Editing a minibinder against a bacterial nucleotidyltransferase domain protein

The target is a bacterial nucleotidyltransferase domain-containing protein.

Target sequence: MARKTVLKYSNDPLVRKFREVYLPRIVAAFDPEEVWLFGSRVRGDAMVESDLDAIVVSEAFAGVAWPERMVCVARAADLKNAIEILCYTPEEFRGKREELGIVQAAVEEGRRVHSKRRKNT

Starting binder: QDDFLRRILNRRQARRLLRRARAEVGVDPSATTVVKALLKENDGVIPVADFVLVLSSFAKDPEAVVRAVRRNL

A model of the two together, with the target as the first chain:
Amino acid sequence: MARKTVLKYSNDPLVRKFREVYLPRIVAAFDPEEVWLFGSRVRGDAMVESDLDAIVVSEAFAGVAWPERMVCVARAADLKNAIEILCYTPEEFRGKREELGIVQAAVEEGRRVHSKRRKNT
Amino acid sequence: QDDFLRRILNRRQARRLLRRARAEVGVDPSATTVVKALLKENDGVIPVADFVLVLSSFAKDPEAVVRAVRRNL
Repeated sequence: MARKTVLKYSNDPLVRKFREVYLPRIVAAFDPEEVWLFGSRVRGDAMVESDLDAIVVSEAFAGVAWPERMVCVARAADLKNAIEILCYTPEEFRGKREELGIVQAAVEEGRRVHSKRRKNT
Repeated sequence: QDDFLRRILNRRQARRLLRRARAEVGVDPSATTVVKALLKENDGVIPVADFVLVLSSFAKDPEAVVRAVRRNL
């Protein structure tokens, strides 16, 4: 690896590409209630090669198995970058927020980059 | 046949099979990112059935994916 590089969230080119390219495609395809970014690129301890971590919360995933959700999101976004996207329904997301795990950690340290309800209330 | 699809891969096995399948069959690089996300969701493991589904979704020849994974498992 090259040297460790501390990336600021506000100046992270992968975060910018997600917000400008991938997020609009995801919103158009899935009308998500929320989208979150989390992990090292949000904490500020990422290396240049670090993946970007994301959560997409949408009713569109109801009744859809885990691998199919992630395939559909990657295809709809035409994903060309290392962005690991976890996909939950709103009910699943609400439940997982109350459990010790990756979702709870993401809500605690992450940043919500899209909200259908919170921004409109 | 059921036994094949019911097997569970860890991160090392999944990485190896992905490399082999991509070398033998044309699979879009996006498959790697999806496999990583599934491994993260499933605490470092992935069922072969889910692995095959993902690679097949990103390949021009899904049946070749099945054969490649079976051959290298």

Every structure and binding effect here is a model prediction, and none is an experimental finding.

What does L38->V do in the binder's second helix?

Prediction: The mutant ranks far lower than the starting design, which remains the incumbent. L38 rests against the target's W66, P67 and M70. Valine loses P67, although binder V34 picks up target V71. The shorter, branched side chain probably fills this hydrophobic patch less well.

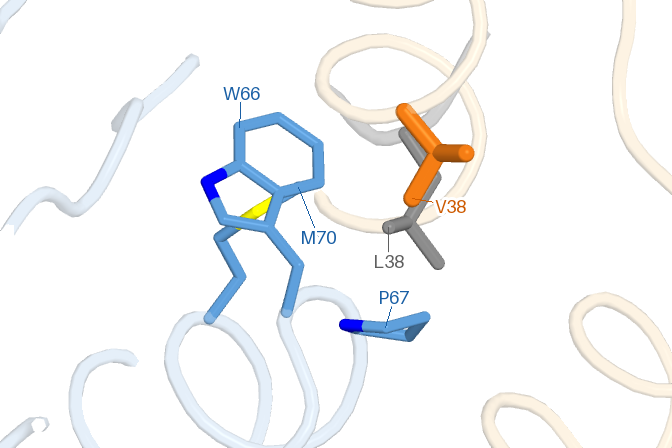
L38->V, with the old side chain in gray, the new one in orange, and target W66, P67 and M70 in blue. Throughout, dashed lines are the polar contacts of just the one model drawn; the text follows the consensus of the predictions, so the two can differ.

How do K40->R, E41->N and L53->M fare together?

Prediction: They are expected to hurt badly. Arginine keeps the salt bridges to target D53 and E84 but loses lysine's packing against E84. Asparagine still hydrogen-bonds to target Y88 but no longer packs against it. In the third helix, methionine retains leucine's contacts with target P67 and E68. Looser packing may be the cost, though no edit can be singled out.

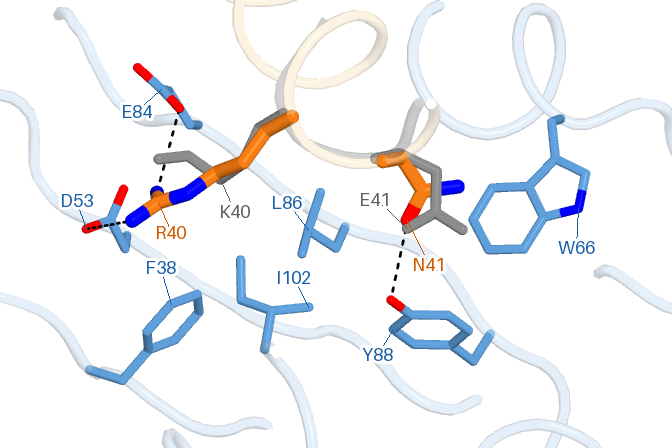
K40->R and E41->N, shown with target D53, W66, E84 and Y88.

What about R6->S, A37->S and L53->E?

Prediction: This mutant ranks far lower, and its position on the target is uncertain. In the incumbent, loop residue R6 has no lasting contact, A37 sits against target M70 and E84, and L53 against target P67 and E68. Making those packing residues polar, with a negative charge near E68, plausibly disturbs the fit.

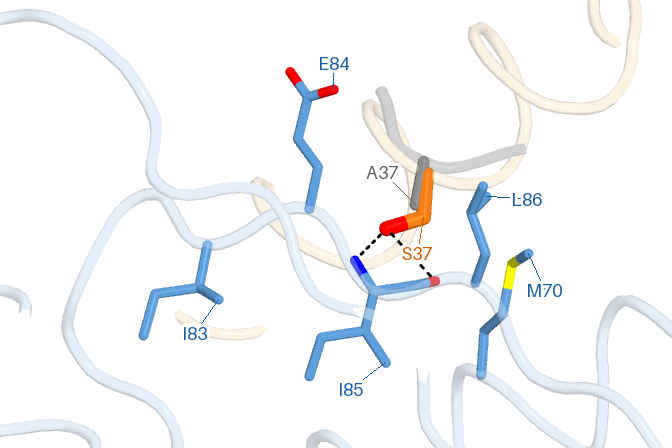
A37->S among target M70, I83, E84, I85 and L86.

What happens when the third helix takes D50->V, L53->Y and V54->F?

Prediction: The design ranks much lower. Positions 50 and 53 lose their hold on the target, and F54 meets target P67 where valine met V71. The binder shifts, breaking the hydrogen bond from its S30 to target L79 and separating its A37 and L38 from target E84 and P67, respectively. The added bulk may be pushing it out of place.

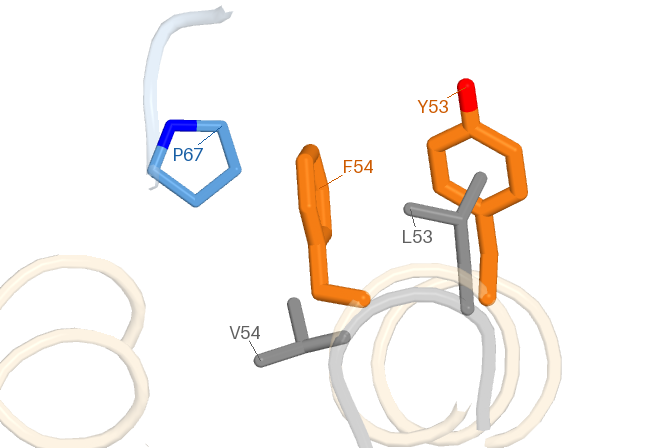
V54->F and L53->Y near target P67, with the old binder overlaid on the new pose.

Where do E41->N, L53->D and S57->M leave the design?

Prediction: It ranks far lower, with no reliable placement. The edits alter residues that engage target W66 and Y88 (from E41), P67 and E68 (from L53), and V71 and R75 (from S57). Aspartate might be repelled by E68, but there are no trustworthy new contacts to check that against.

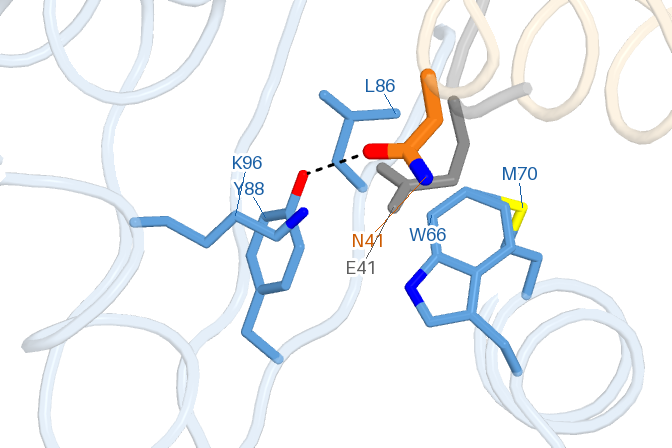
E41->N with target W66, M70, L86 and Y88.

What does K36->N do on its own?

Prediction: It is expected to hurt a great deal. K36, in the second helix, forms a salt bridge with target D51 and leans on target E84. Asparagine keeps the E84 contact but, being short and neutral, loses the bridge. That suggests the charge pair matters.

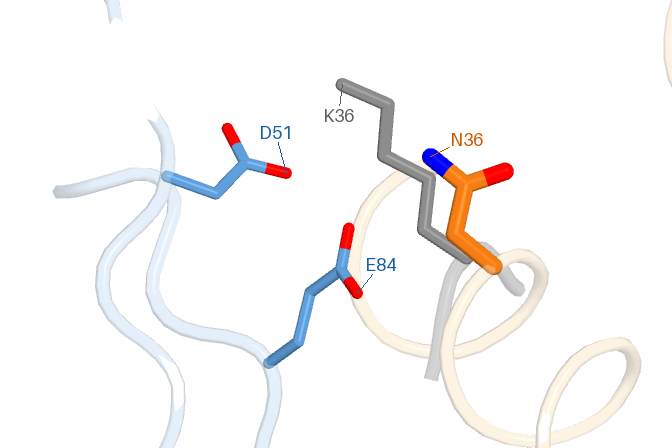
K36->N beside target D51 and E84.

And E41->Q on its own?

Prediction: The mutant ranks higher and becomes the incumbent. Glutamate lies against target W66 and Y88 and hydrogen-bonds to Y88. Glutamine keeps that packing, adds target M70 and L86, and bonds instead to the backbone of target C87. Nearby, target E84 trades packing with binder K40 for binder T33. A neutral amide can donate hydrogen bonds and is easier to bury than a charge, which may suit this largely hydrophobic spot.

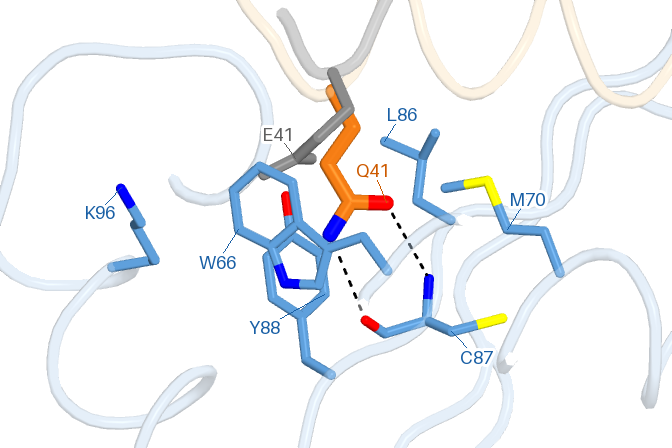
E41->Q with target W66, M70, L86, C87 and Y88.

What comes of R19->E, T33->S and L53->F?

Prediction: Together they are expected to help, and all are carried forward. Position 19, in the first helix, has no stable contact either way. Serine only grazes the target stretch from L79 to E84, where threonine packed against A82, I83 and E84. Phenylalanine keeps target P67 and E68 and also reaches V71. Its broader surface is a plausible source of the gain, but the edit is not tested alone.

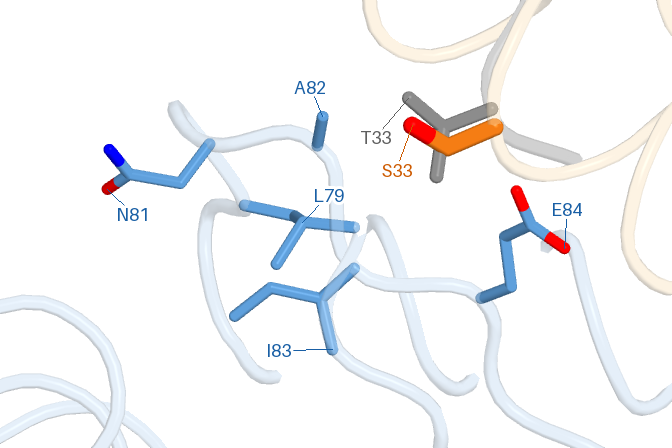
T33->S alongside target L79, N81, A82, I83 and E84.

How does the design respond to A37->K?

Prediction: It ranks far lower and has no dependable bound arrangement. Alanine's methyl group is tucked against target M70, E84 and I85. Lysine could in principle pair with E84, but there seems to be too little room for it.

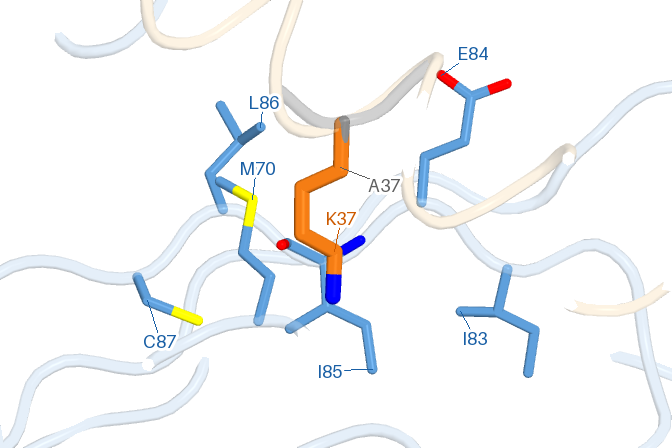
A37->K overlaid on the earlier design's pose, with target M70, E84 and I85.

What if the edits are A37->Y, Q41->T and S57->L?

Prediction: The combination is expected to hurt severely, and the binder cannot be placed with confidence. Tyrosine probably crowds alanine's small space, while threonine is likely too short for glutamine's bond to target C87. What leucine does near target V71 and R75 is unresolved.

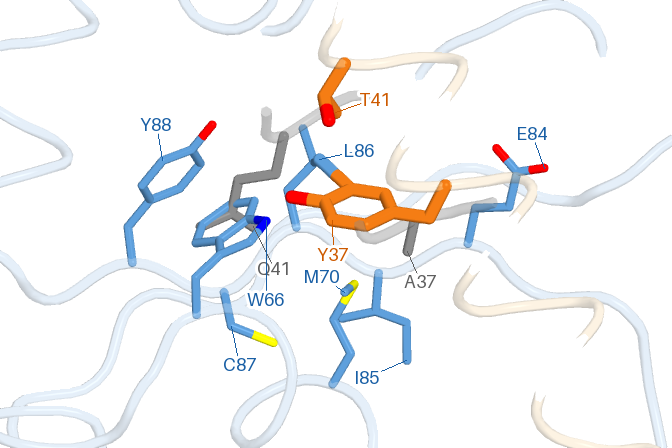
A37->Y and Q41->T with target W66, M70, E84 and C87.

How do L38->M, N42->D and S57->D compare with the incumbent?

Prediction: The mutant ranks much lower. Both L38 and N42 touch target W66, and neither replacement does. Binder F53 also loses target V71. D57 keeps serine's contacts and adds a salt bridge to target R75, which apparently cannot make up for the lost packing.

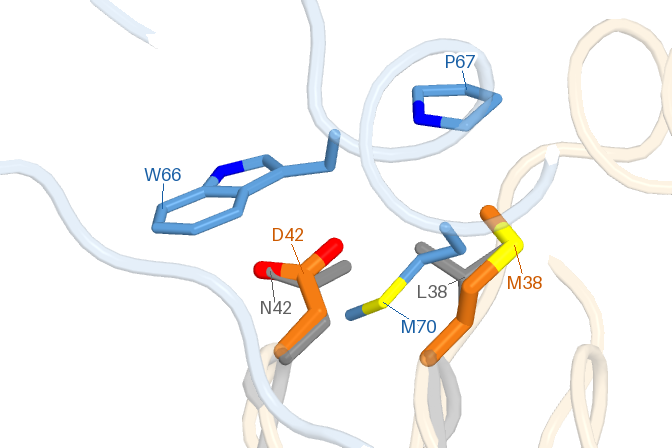
L38->M and N42->D beside target W66, P67 and M70.

What is the effect of V34->I, K36->R and V54->E?

Prediction: The result ranks far lower, with no credible docked structure. In the incumbent, V34 meets target M70, K36 pairs with target D51, and V54 brushes target P67 and V71. Extra bulk at 34 or 36 could be responsible, as could a charge beside nonpolar residues at 54.

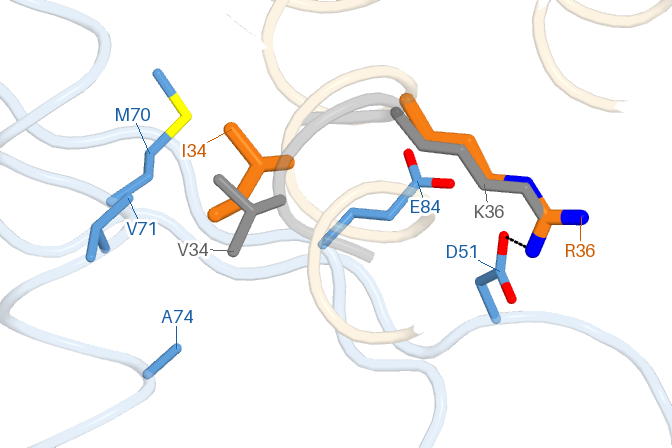
K36->R and V34->I with target D51, M70, V71 and E84.

What does N42->G change?

Prediction: The ranking is about level, so the incumbent stays and keeps N42. Asparagine lies against target W66, whereas glycine hardly reaches it. This particular contact appears to contribute little.

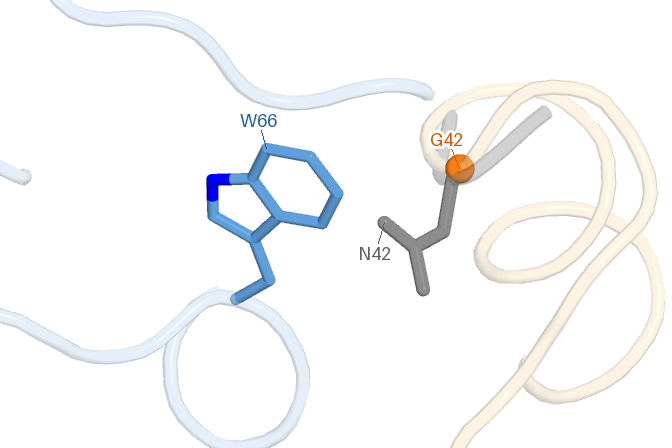
N42->G next to target W66.

What follows from S33->T, Q41->E and F53->L?

Prediction: Restoring these starting residues is expected to hurt substantially. T33 regains its packing on target A82, I83 and E84, but L53 reaches only target P67. E41 gives up target M70, L86 and the C87 bond for a hydrogen bond to Y88 and a salt bridge to K96. Elsewhere, binder K40 and V54 gain packing on target E84 and V71, respectively, while binder N42 loses W66. The result fits the idea that the contacts of Q41 and F53 outweigh an added charge pair.

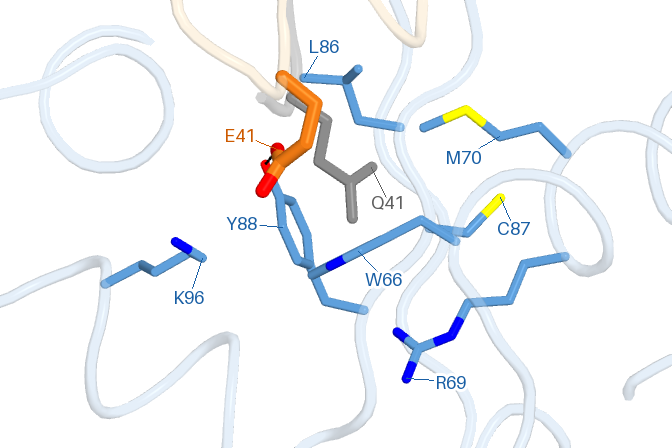
Q41->E with target M70, L86, C87, Y88 and K96.

How does a mutant with A37->K, Q41->I and V54->N do?

Prediction: It ranks far lower, and no convincing pose emerges. A37->K does the same alone, so it may be explanation enough. Isoleucine also lacks the amide that bonds to target C87, and the effect of asparagine near target P67 and V71 cannot be separated out.

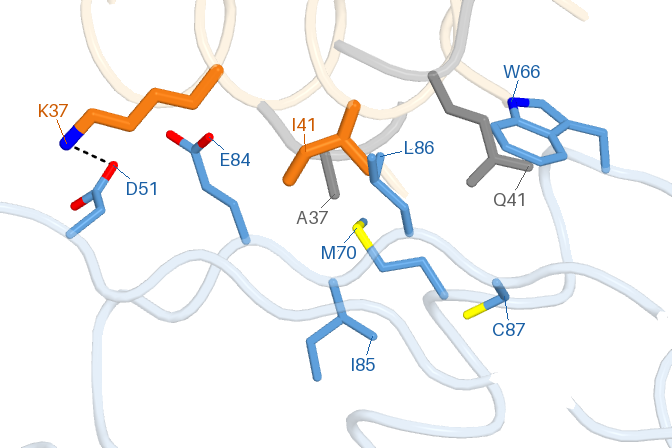
Q41->I and A37->K among target W66, M70, E84 and C87.

What about the neighboring edits K40->M, Q41->F and N42->Q?

Prediction: They are expected to hurt heavily, leaving the binder's placement in doubt. Methionine cannot form lysine's salt bridges to target D53 and E84, and phenylalanine's ring cannot replace the hydrogen bond to target C87. Those losses seem likelier causes than the edit beside target W66 at position 42, which tolerates glycine.

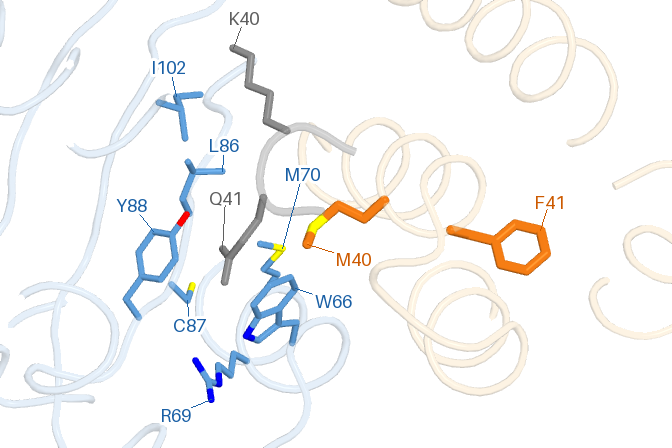
K40->M and Q41->F overlaid on the earlier design's pose, with target W66, C87, Y88 and I102.

What do D28->E, S30->V and A59->S bring?

Prediction: This mutant ranks higher and takes over as incumbent. Loop positions 28 and 59 make no persistent target contact before or after. In the second helix, serine's hydrogen bond to the backbone of target L79 gives way to valine packing against that residue. A nonpolar contact may suit this site better, though the loop edits could also contribute.

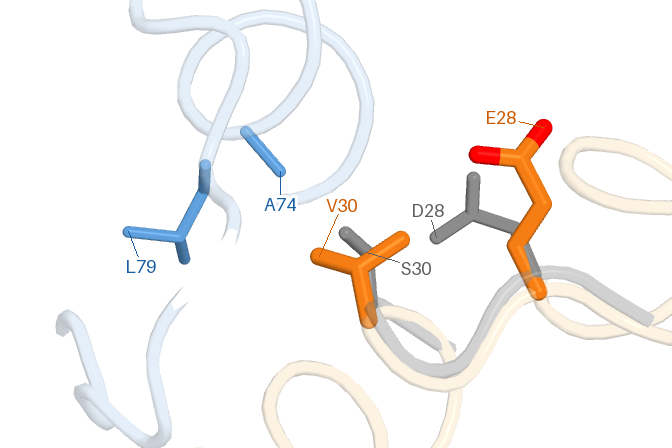
S30->V and D28->E, shown with target A74 and L79.

That incumbent is the best design overall and ranks far higher than the start, with a confidently predicted interface. It carries R19->E, D28->E, S30->V, T33->S, E41->Q, L53->F and A59->S.

Final binder: QDDFLRRILNRRQARRLLERARAEVGVEPVATSVVKALLKQNDGVIPVADFVFVLSSFSKDPEAVVRAVRRNL

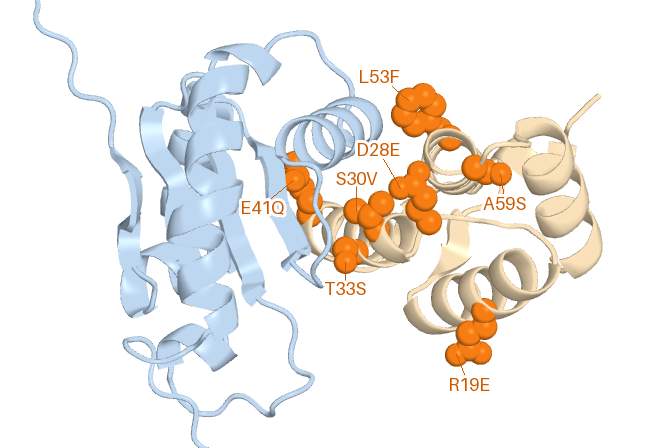
The final complex, with the target in pale blue, the binder in pale orange, and side chains that differ from the start as orange spheres.

The predictions favor a binder whose second helix combines charge pairing with close packing. That means lysines at 36 and 40 for target D51, D53 and E84, a small alanine at 37, and leucine at 38 to span target W66, P67 and M70, with binder V34 also against M70. At 41 they favor glutamine, which is neutral and reaches the backbone of target C87.

In the third helix, they favor phenylalanine at 53 across target P67, E68 and V71, although this choice, like valine at 30 against target L79, rests on combined edits. Binder D50, S57 and F58 complete the surface facing target P67, V71 and R75.

The clearest things to avoid are shortening L38 to valine, losing the charge pair at 36, and putting a long side chain at 37. Combined edits also caution against bulky or polar residues at 54, acidic ones at 53, and giving up packing around target W66, M70 and V71 in exchange for a new salt bridge.